The surface covered here is a groove-like patch of strands and loops: greasy and aromatic in places, rich in proline and glycine along the loops, with a few arginines and glutamates at its margins. It belongs to a bacterial carboxyltransferase domain-containing protein, and the binder is a nanobody. Structures and outcomes alike are computed, by a model that scores predicted interfaces; nothing here is measured.

Target sequence: MDSVKFLLTGDTSVSVEFGNEISTAINAKIRAFNIALQGSGIKGIVETVPSYRALMVHYDPAVIRYEKLVEQMQGLMGDLDKIEIPPSDVLEIPVLYGGEEGPDLEFVAKHNNKTPEEVIKIHSSTEYLIYMLGFTPGFTYLGGMSKEIATPRLQSPRVKIPGGSVGIAGEQTGVYPIDSPGGWQLIGLTPVKMYDPNRAVPILPEAGQYIKFRPIDRKEFEQIQKQVEAGAYECRRYPKKEEQK
Starting nanobody: QVQLVESGGGLVQAGGSLRLSCAVSGRTDSIAVEGWFRQAPGKEREFVATIDDMPLKTLYADSVKGRFTISRDTAKNMVFLQMNSLKIEDTALYYCAVAKIPYYALARYESGYDYWGQGTQVTVSS

Computed backbone of the complex, before any changes:
């Protein structure tokens, strides 16, 4: 990660590239740069969108030209180490694993020579970095899933995957926020809405936070679902502690 | 390690059809996105099509939309490009590409893809 690259994307955005891997170190640099950019006073920036490798910077070319924007952003790079990054929160997400809610759990288990219970334990024991949100609001892409449960995508994608479905594809895991087609192996379902346009803050997760999955049974699933529908459920949230080196 | 081998190119008359195939081998369980690019003589390599599963979504270059269809057969580790209503300007070397991490913002760009094939030639004549 010795040099940052600037890639013009479309007519009105630039990807500020910090690397090409899922990494907490890269994520920290992206968050630091986003903070620096927000405090910079550069006119013409419309929004910024973090990913696993980059900060996508959308700008108004009627206000600032690409070359000038890149020049000003390059001027911010020297001080990134000085930026205080707030501690990340861990958002605890309840998941009903298996059954109709996780129809591919047994396939994932068999593929990896494990029991379904072992897959659940491995999947739910990690605090996953949300390294980016996807195209659909609330679609989370999570870093840190164990390779021991890595599983290829479905042979034939499903026409409809329920919103809240928790999936595995390759070495990745994530949550479908709304009903959509897709080909990820489905291992469980959360009653929590990752996206709800009727909430004051419609999108529950943010890039740079963590998700930890908590296995629940059907009784608790139904209880939480009622609370969510009534607007009365709040996910447990706690600060991330850095414990290993 | 992932390796890709394209096939199915050849000579075809304008208005015709071809189906390109891409055999993917190695660590195929790590692949999340597949795409096709092409390079016409004297031009830079350009995006043709991509397919992703979270959510299931296909994207096409405007120049091929409605004529080309990307698909895959995960059981056979194959990626396909069905090309219909071919035009002379579709003449190019066609490359298969795959990525381990789905990243929509770069789906139309070479930098969004980790592994590449060597290409298969498609020549469209009048």
């Amino acid at each position: 990660m010795d040099s940052v690259k600037f890639l013009l994307t479309g007519d009105t955005s630039v990807s500020v590239e910090f690397g090409n891997e899922i990494s907490t170190a890269i994520n920290a640099k992206i968050r630091a740069f986003n903070i620096a950019l927000q405090g910079s006073g550069i006119k013409g920036i419309v929004e910024t969108v973090p990913s696993y490798r980059a900060l996508m910077v959308h700008y108004d070319p009627a206000v600032i030209r690409y070359e000038k924007l890149v020049e000003q952003m390059q001027g911010l790079m020297g001080d990134l180490d000085k930026i205080e990054i707030p501690p990340s929160d861990v958002l605890e997400i309840p998941v009903l694993y298996g059954g109709e809610e996780g129809p591919d759990l047994e396939f994932v288990a068999k593929h990896n020579n494990k029991t379904p219970e072992e897959v659940i334990k491995i999947h739910s024991s990690t605090e996953y970095l949300i390294y980016m949100l996807g195209f659909t609001p609330g679609f989370t892409y999570l870093g840190g899933m164990s390779k021991e449960i890595a599983t290829p995508r479905l042979q034939s994608p499903r026409v409809k995957i329920p919103g809240g479905s928790v999936g595995i594809a390759g070495e990745q895991t994530g949550v479908y926020p709304i009903d959509s087609p897709g080909g990820w192996q489905l291992i469980g379902l959360t009653p929590v809405k990752m996206y709800d346009p009727n909430r004051a803050v419609p999108i529950l997760p943010e890039a740079g936070q963590y998700i930890k999955f908590r296995p629940i049974d059907r009784k608790e699933f139904e209880q939480i679902q009622k609370q969510v529908e009534a607007g009365a459920y709040e996910c447990r949230r706690y600060p991330k502690k850095e414990e290993q080196k | 390690q992932v390796q890709l081998v394209e096939s199915g190119g050849g000579l075809v008359q304008a208005g015709g059809s071809l189906r390109l195939s891409c055999a993917v081998s190695g660590r195929t369980d790590s692949i999340a996105v597949e795409g096709w690019f092409r390079q016409a003589p004297g031009k830079e390599r350009e995006f043709v099509a991509t397919i992703d599963d979270m959510p299931l979504k296909t994207l096409y270059a405007d120049s091929v939309k409605g004529r080309f269809t990307i698909s895959r057969d995960t059981a056979k580790n194959m990626v396909f490009l069905q090309m219909n209503s071919l035009k002379i300007e579709d003449t190019a070397l066609y490359y298969c590409a795959v990525a381990k991490i789905p990243y929509y913002a770069l789906a139309r760009y070479e930098s969004g893809y980790d592994y590449w094939g060597q290409g298969t030639q498609v020549t469209v004549s009048s």

Residues are numbered sequentially along each chain. In the starting design, CDR1 lies near target Arg153, where Glu34 forms a salt bridge. CDR2 places Met54 among target Phe139, Tyr176 and Trp184, and Leu56 against Pro157 and Pro181. CDR3 spans the rest, with Ile101, Tyr103, Tyr104 and Tyr109 all in contact. Each mutant below is compared with the reference, meaning the best design so far.

## Val33Ile with Gly112Phe

The first mutant changes one residue in CDR1 and one in CDR3. In the starting design, Val33 makes only slight contact with target Arg153, and Gly112 only slight contact with target Arg53.

With both swaps in place, predicted binding is weaker than for the reference, which stays as it is. The model gives no reliable pose, so there are no new contacts to read. Both side chains grow, and the added bulk, especially phenylalanine for glycine, may not fit.

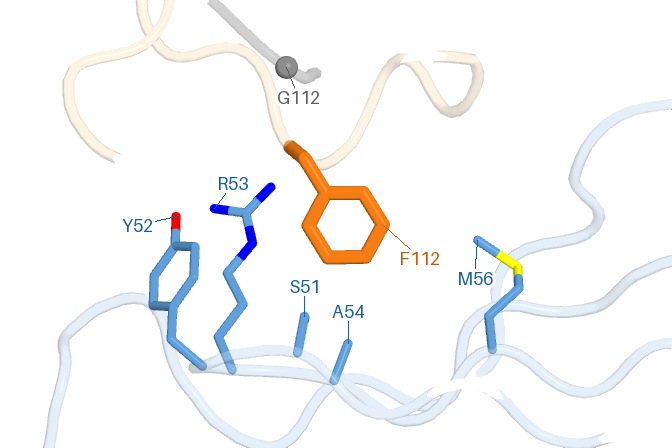
Gly112Phe near target Ser51, Tyr52, Arg53, Ala54 and Met56, with the old side chain gray, the new one orange and the target blue. The close-ups each come from a single predicted structure, whose polar contacts are dashed; the text goes by what most predictions agree on, which may be fewer bonds.

## Asp29Tyr, Pro102Ser, Tyr109Leu and Ser111Lys

Asp29 in CDR1 sits against target Pro152. In CDR3, Pro102 touches Tyr141, Tyr109 rests on Thr9 and hydrogen-bonds through its side chain to the backbone of Gly10, and Ser111 makes a backbone hydrogen bond to Arg53.

So, this mutant versus the reference: it is predicted to bind far more weakly, and the reference stands. Again no dependable pose emerges. Leucine cannot replace the side-chain hydrogen bond of Tyr109, a plausible part of the loss, but four swaps move together and none can be singled out.

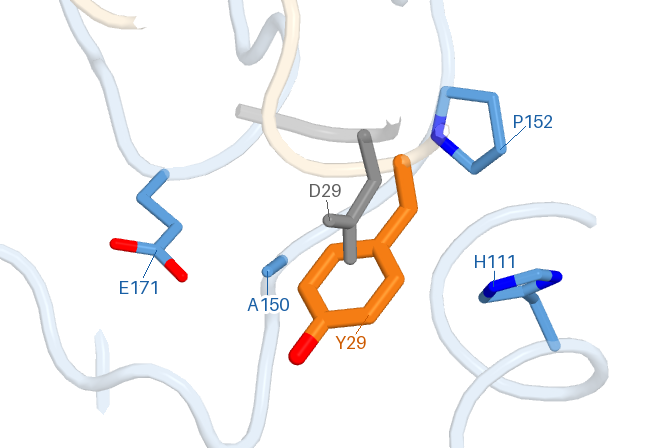
Asp29Tyr near target His111, Ala150, Pro152 and Glu171.

## Ile31Tyr, Glu34Arg, Lys100Ile and Asp114Ser

Two swaps fall in CDR1. Ile31 gives a backbone hydrogen bond to target Arg153, and Glu34 forms a salt bridge with the same arginine. In CDR3, Lys100 lightly meets Gln172 and Asp114 lightly meets Asn20.

The model's call for this mutant: binding is sharply down, and the reference is kept. No trustworthy pose is available. Glu34Arg likely hurts, since it trades an attraction to Arg153 for a like charge, though the other three swaps may contribute.

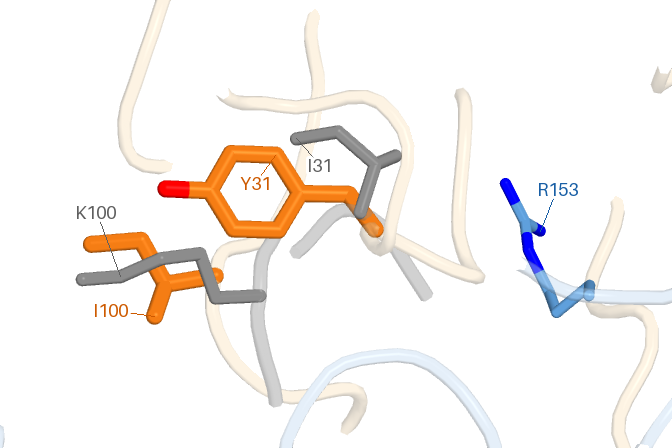
Ile31Tyr and Lys100Ile near target Arg153, with the mutant laid onto the earlier design's pose.

## Ala32Asp with Met54Glu

Ala32 in CDR1 makes a backbone hydrogen bond to target Arg153. Met54 in CDR2 nestles among Phe139, Tyr176 and Trp184.

Predicted binding deteriorates versus the reference, which is unchanged. The pose is too uncertain to show what the new residues touch. Glutamate brings a negative charge to a place where methionine meets three aromatic residues, a probable cost, but Ala32Asp is not tested separately.

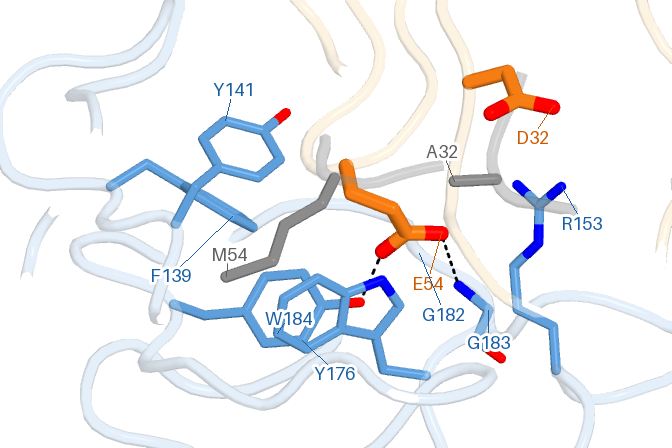
Met54Glu and Ala32Asp near target Phe139, Tyr141, Arg153, Tyr176, Gly182, Gly183 and Trp184.

## Leu56Trp with Lys57Leu

Both swaps are in CDR2. Leu56 lies against target Pro157 and Pro181 and shares a backbone-to-backbone hydrogen bond with Pro181. Lys57 only grazes Phe135.

With these swaps, binding is predicted to be about the same as for the reference, so the reference is retained. Trp56 leaves the prolines for Phe135, and Leu57 has no lasting contact. Elsewhere, binder Met54 reaches Tyr141 and binder Thr74 reaches Gln155. These gains may roughly offset what Leu56 gives up.

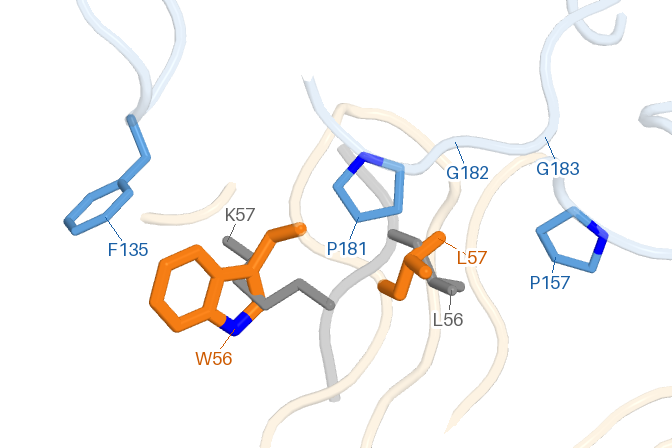
Leu56Trp and Lys57Leu near target Phe135, Pro157, Pro181, Gly182 and Gly183.

## Ala105Leu with Ser111Arg

Both positions are in CDR3. Ala105 makes slight contact with target Met56, while Ser111 offers its backbone hydrogen bond to Arg53.

So, this mutant versus the reference: it is predicted to bind tighter, and it becomes the new reference with both swaps carried forward. Leu105 now covers Val49 and Met56. Arg111 keeps the backbone bond, rests on Leu7, hydrogen-bonds to Thr9 and forms a salt bridge with Glu17. Binder Tyr104 also picks up Gly134. Added greasy surface and a matched charge probably both help, but their shares are unknown.

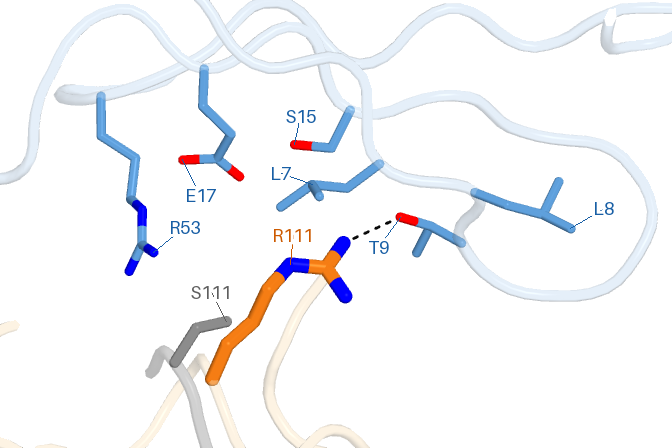
Ser111Arg near target Leu7, Leu8, Thr9, Ser15, Glu17 and Arg53.

## Met54Phe with Arg111Ser

In this reference, Met54 touches target Phe139 and Trp184 and makes a backbone hydrogen bond to Tyr141. Arg111 has the contacts just described.

The model's call for this mutant: binding is flat, and the reference remains. Phe54 keeps the backbone bond and spreads over Phe139, Tyr141, Gly174, Val175, Tyr176 and Trp184. Ser111 retains only the backbone bond to Arg53. The wider aromatic contact in CDR2 may be paying for the lost salt bridge in CDR3.

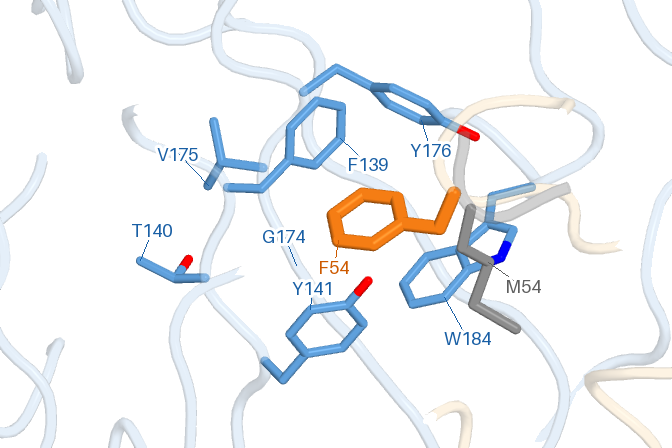
Met54Phe near target Phe139, Thr140, Tyr141, Gly174, Val175, Tyr176 and Trp184.

## Tyr104Arg with Leu105Gly

These CDR3 neighbors face a greasy part of the target: Tyr104 meets Gly134 and Phe135, and Leu105 meets Val49 and Met56.

Binding is predicted to worsen against the reference, which holds its place. Arg104 still touches Phe135 but loses Gly134, while Gly105 has only faint contact with Thr9 and Met56. Glycine has no side chain to cover Val49 and Met56, which likely accounts for some of the drop.

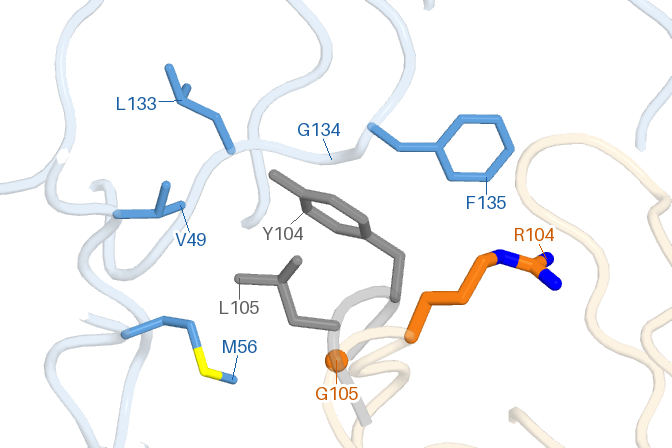
Tyr104Arg and Leu105Gly near target Val49, Met56, Leu133, Gly134 and Phe135.

## Asp53Ser, Leu56Asp, Leu106Gly and Arg111Gln

In CDR2, Asp53 contacts target Arg153 and Gly183, with a salt bridge to the former and a backbone-to-backbone hydrogen bond to the latter. Leu56 sits on Pro157 and Pro181, sharing a backbone-to-backbone bond with Pro181. In CDR3, Leu106 lightly touches Thr9, Glu17, Arg53 and Met56, and Arg111 engages Leu7, Thr9, Glu17 and Arg53.

With all four swaps in place, predicted binding is much weaker than for the reference, which carries on. No pose is reliable enough to interpret. Losing the positive charge opposite Glu17 is one likely cost among several that cannot be separated.

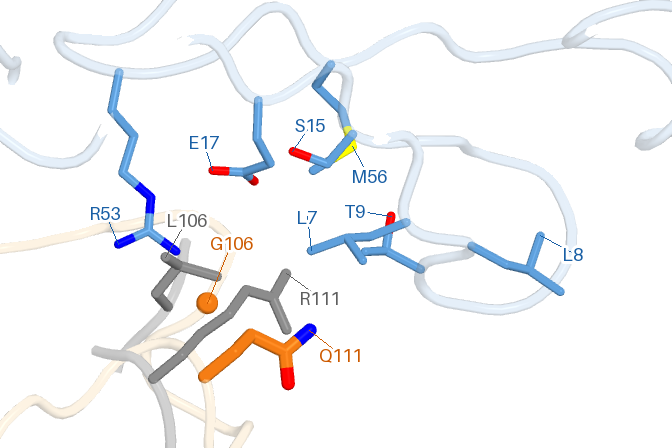
Arg111Gln and Leu106Gly near target Leu7, Leu8, Thr9, Ser15, Glu17, Arg53 and Met56.

## Leu105Asp with Arg111Asn

The same two CDR3 positions change together: Leu105, over target Val49 and Met56, and Arg111, with its salt bridge to Glu17.

So, this mutant versus the reference: it is predicted to bind far more weakly, and the reference persists. Asp105 only skims Val49 and Phe135. Asn111 keeps Leu7 and the backbone bond to Arg53, and hydrogen-bonds to Glu17. Binder Leu106 gains Met56, but Tyr104 loses Gly134, and Tyr109 touches Gly10 without its former hydrogen bond. A charge at 105, where the target is greasy, is a likely problem.

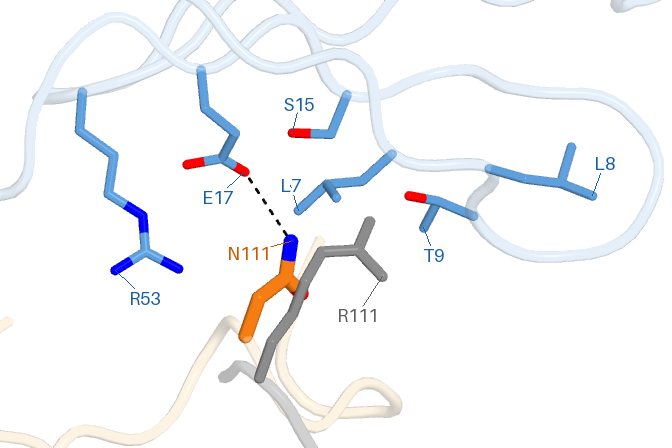
Arg111Asn near target Leu7, Leu8, Thr9, Ser15, Glu17 and Arg53.

## Asp29Phe with Tyr104Gly

Asp29 in CDR1 lies against target Pro152, and Tyr104 in CDR3 covers Gly134 and Phe135.

The model's call for this mutant: binding is steeply down, with the reference unchanged. The predicted pose cannot be relied on. Glycine offers no side chain toward Phe135 and may loosen the loop, but the effect of Asp29Phe remains mixed in.

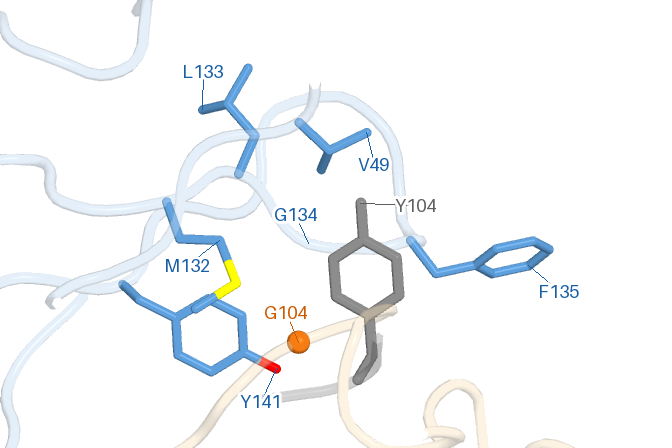
Tyr104Gly near target Val49, Met132, Leu133, Gly134, Phe135 and Tyr141.

## Asp52Tyr, Pro55Met, Tyr103Asp and Tyr104Ser

In CDR2, Asp52 barely meets target Tyr141 and Pro55 touches Phe139. In CDR3, Tyr103 hydrogen-bonds to Ser51 and contacts Ser51, Tyr52, Arg53 and Met132, while Tyr104 covers Gly134 and Phe135.

Binding is predicted to improve over the reference, and all four swaps carry forward in a new one. Tyr52 now meets Phe135, and Met55 reaches Thr136, Tyr176, Pro177, Ile178 and Ser180. Asp103 keeps the Ser51 hydrogen bond plus Tyr52 and Met132; Ser104 keeps Phe135. Binder Met54 gains a backbone bond to Tyr176 and Leu56 touches Gly182, while the Asp53 salt bridge and the Leu56 backbone bond disappear. The broader greasy contact of Met55 probably helps, though the swaps are not separated.

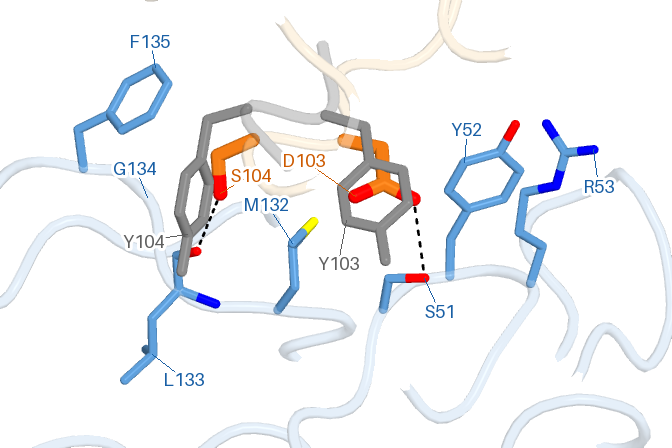
Tyr103Asp and Tyr104Ser near target Ser51, Tyr52, Arg53, Met132, Leu133, Gly134 and Phe135.

## Met55Phe with Arg111Lys

Met55 spans target Thr136, Tyr176, Pro177, Ile178 and Ser180. Arg111 holds Leu7, Thr9, Glu17 and Arg53.

With these swaps, binding is predicted to be far weaker than for the reference, which stays in place. Phe55 gains Phe139 and loses Ile178. Lys111 keeps the Glu17 salt bridge and the backbone bond to Arg53, but loses Leu7 and Thr9 and brings its charge close to Arg53. That may cost something, yet the contacts do not explain so large a fall.

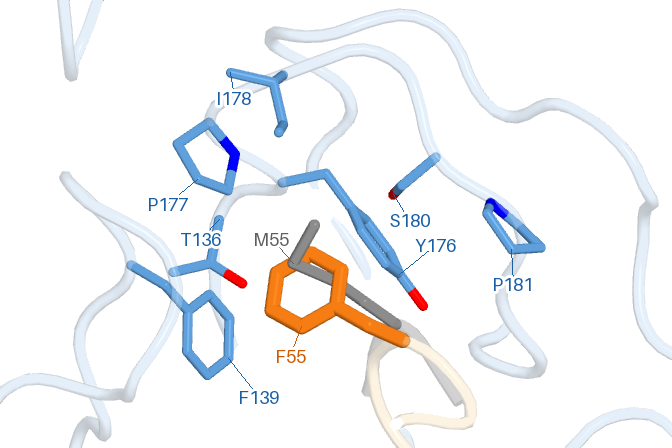
Met55Phe near target Thr136, Phe139, Tyr176, Pro177, Ile178, Ser180 and Pro181.

## Tyr52Asp with Arg111Ser

Tyr52 in CDR2 rests on target Phe135; Arg111 in CDR3 has its usual set of partners.

So, this mutant versus the reference: it is predicted to bind more weakly, and the reference is kept. Asp52 still touches Phe135, and Ser111 retains only the backbone bond to Arg53. Binder Asp53 regains contact and a salt bridge with Arg153 and hydrogen-bonds to Trp184, while Arg72 loses Arg153. The new polar links apparently do not repay the lost ones, including the salt bridge to Glu17.

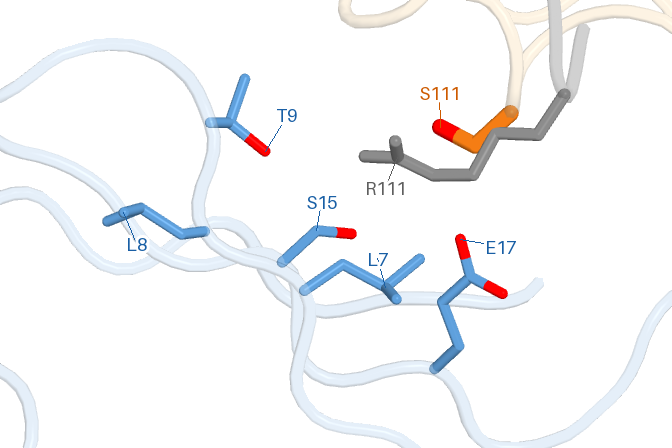
Arg111Ser near target Leu7, Leu8, Thr9, Ser15 and Glu17.

## Met54Leu, Met55Trp, Ser104Tyr and Leu105Val

Met54 touches target Phe139, Gly174, Tyr176 and Trp184 and has a backbone bond to Tyr176. Met55 spans Thr136 through Ser180, Ser104 meets Phe135, and Leu105 covers Val49, Met56 and Met132.

The model's call for this mutant: binding is far down, and the reference survives. Leu54 keeps the backbone bond but only Trp184 besides. Trp55 swaps Ile178 for Phe139, and Val105 keeps just Met56. Tyr104 adds Met132, Gly134 and a side-chain hydrogen bond to the backbone of Phe135; Asp53 regains its Arg153 salt bridge, and Thr74 touches Arg153. Smaller side chains at 54 and 105 probably cost greasy contact, but the size of the drop is not fully explained.

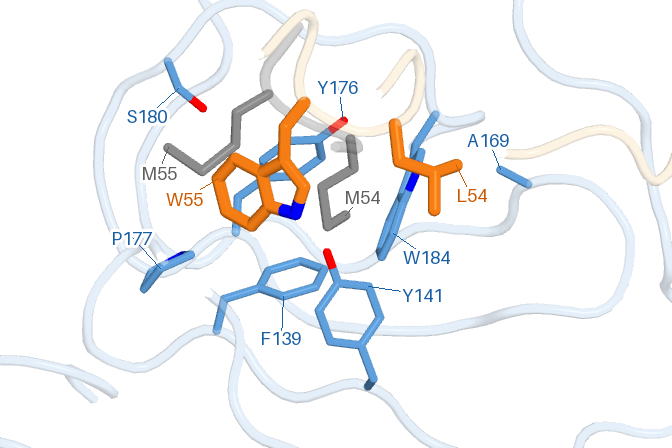
Met55Trp and Met54Leu near target Phe139, Tyr141, Ala169, Tyr176, Pro177, Ser180 and Trp184.

## Asp29Tyr with Ala107Leu

In this reference, Asp29 in CDR1 only brushes target Gly170, and Ala107 in CDR3 has no lasting contact.

Predicted binding improves over the reference, and both swaps are carried forward. Tyr29 settles on Pro152 and Gly170, while Leu107 lightly meets Phe135. Binder Met55 gains Phe139, and Ile31 loses its backbone bond to Arg153. An aromatic ring against proline is a likely benefit, but Leu107 may share the credit.

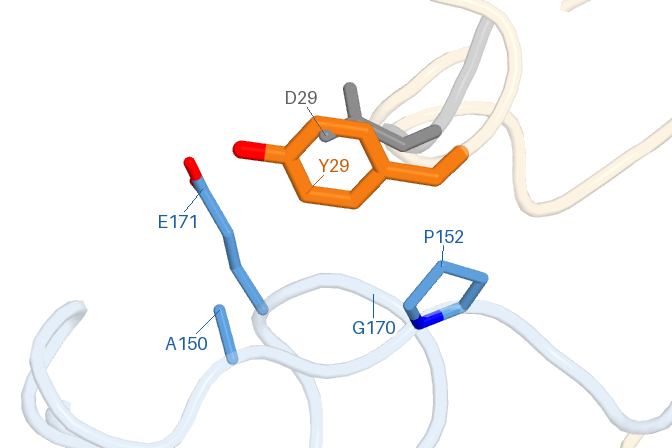
Asp29Tyr near target Ala150, Pro152, Gly170 and Glu171.

## The design that results

The last mutant is the overall best, predicted to bind far better than the starting design. It combines Asp29Tyr, Asp52Tyr, Pro55Met, Tyr103Asp, Tyr104Ser, Ala105Leu, Ala107Leu and Ser111Arg.

Final nanobody: QVQLVESGGGLVQAGGSLRLSCAVSGRTYSIAVEGWFRQAPGKEREFVATIYDMMLKTLYADSVKGRFTISRDTAKNMVFLQMNSLKIEDTALYYCAVAKIPDSLLLRYERGYDYWGQGTQVTVSS

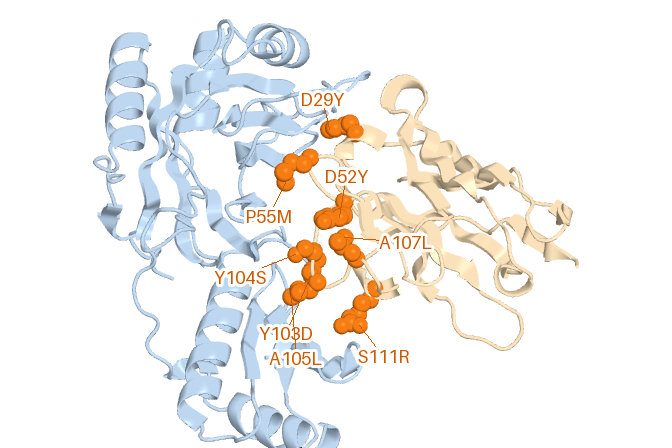
The whole final complex, with the target pale blue, the binder pale orange and the side chains that differ from the start as orange spheres.

## What this target wants from a binder

The predictions favor a greasy CDR2 center. Position 54 suits methionine, with phenylalanine a possible alternative, against target Phe139, Tyr176 and Trp184; glutamate there is best avoided. Methionine at 55 appears in the best design, while the mutants with phenylalanine or tryptophan fare much worse, always alongside other swaps. Leucine at 56 suits the prolines, and tryptophan is tolerated in one pairing.

In CDR3, position 105 favors leucine over Val49 and Met56; mutants with glycine, aspartate or valine there all lose ground. Position 111 favors arginine, which pairs with Glu17 and also reaches Leu7 and Thr9. Serine breaks even once, beside Met54Phe, and lysine, glutamine and asparagine appear only in weaker mutants. At 104, a small serine works with its new neighbors, whereas glycine appears only in a much weaker mutant.

Toward Arg153, the predictions favor keeping Glu34 and avoiding a positive charge there. Tyrosine at 29 depends on its company: it appears in one much weaker mutant and in the best design. Since nearly every lesson comes from combined swaps, testing them singly is the most useful next step.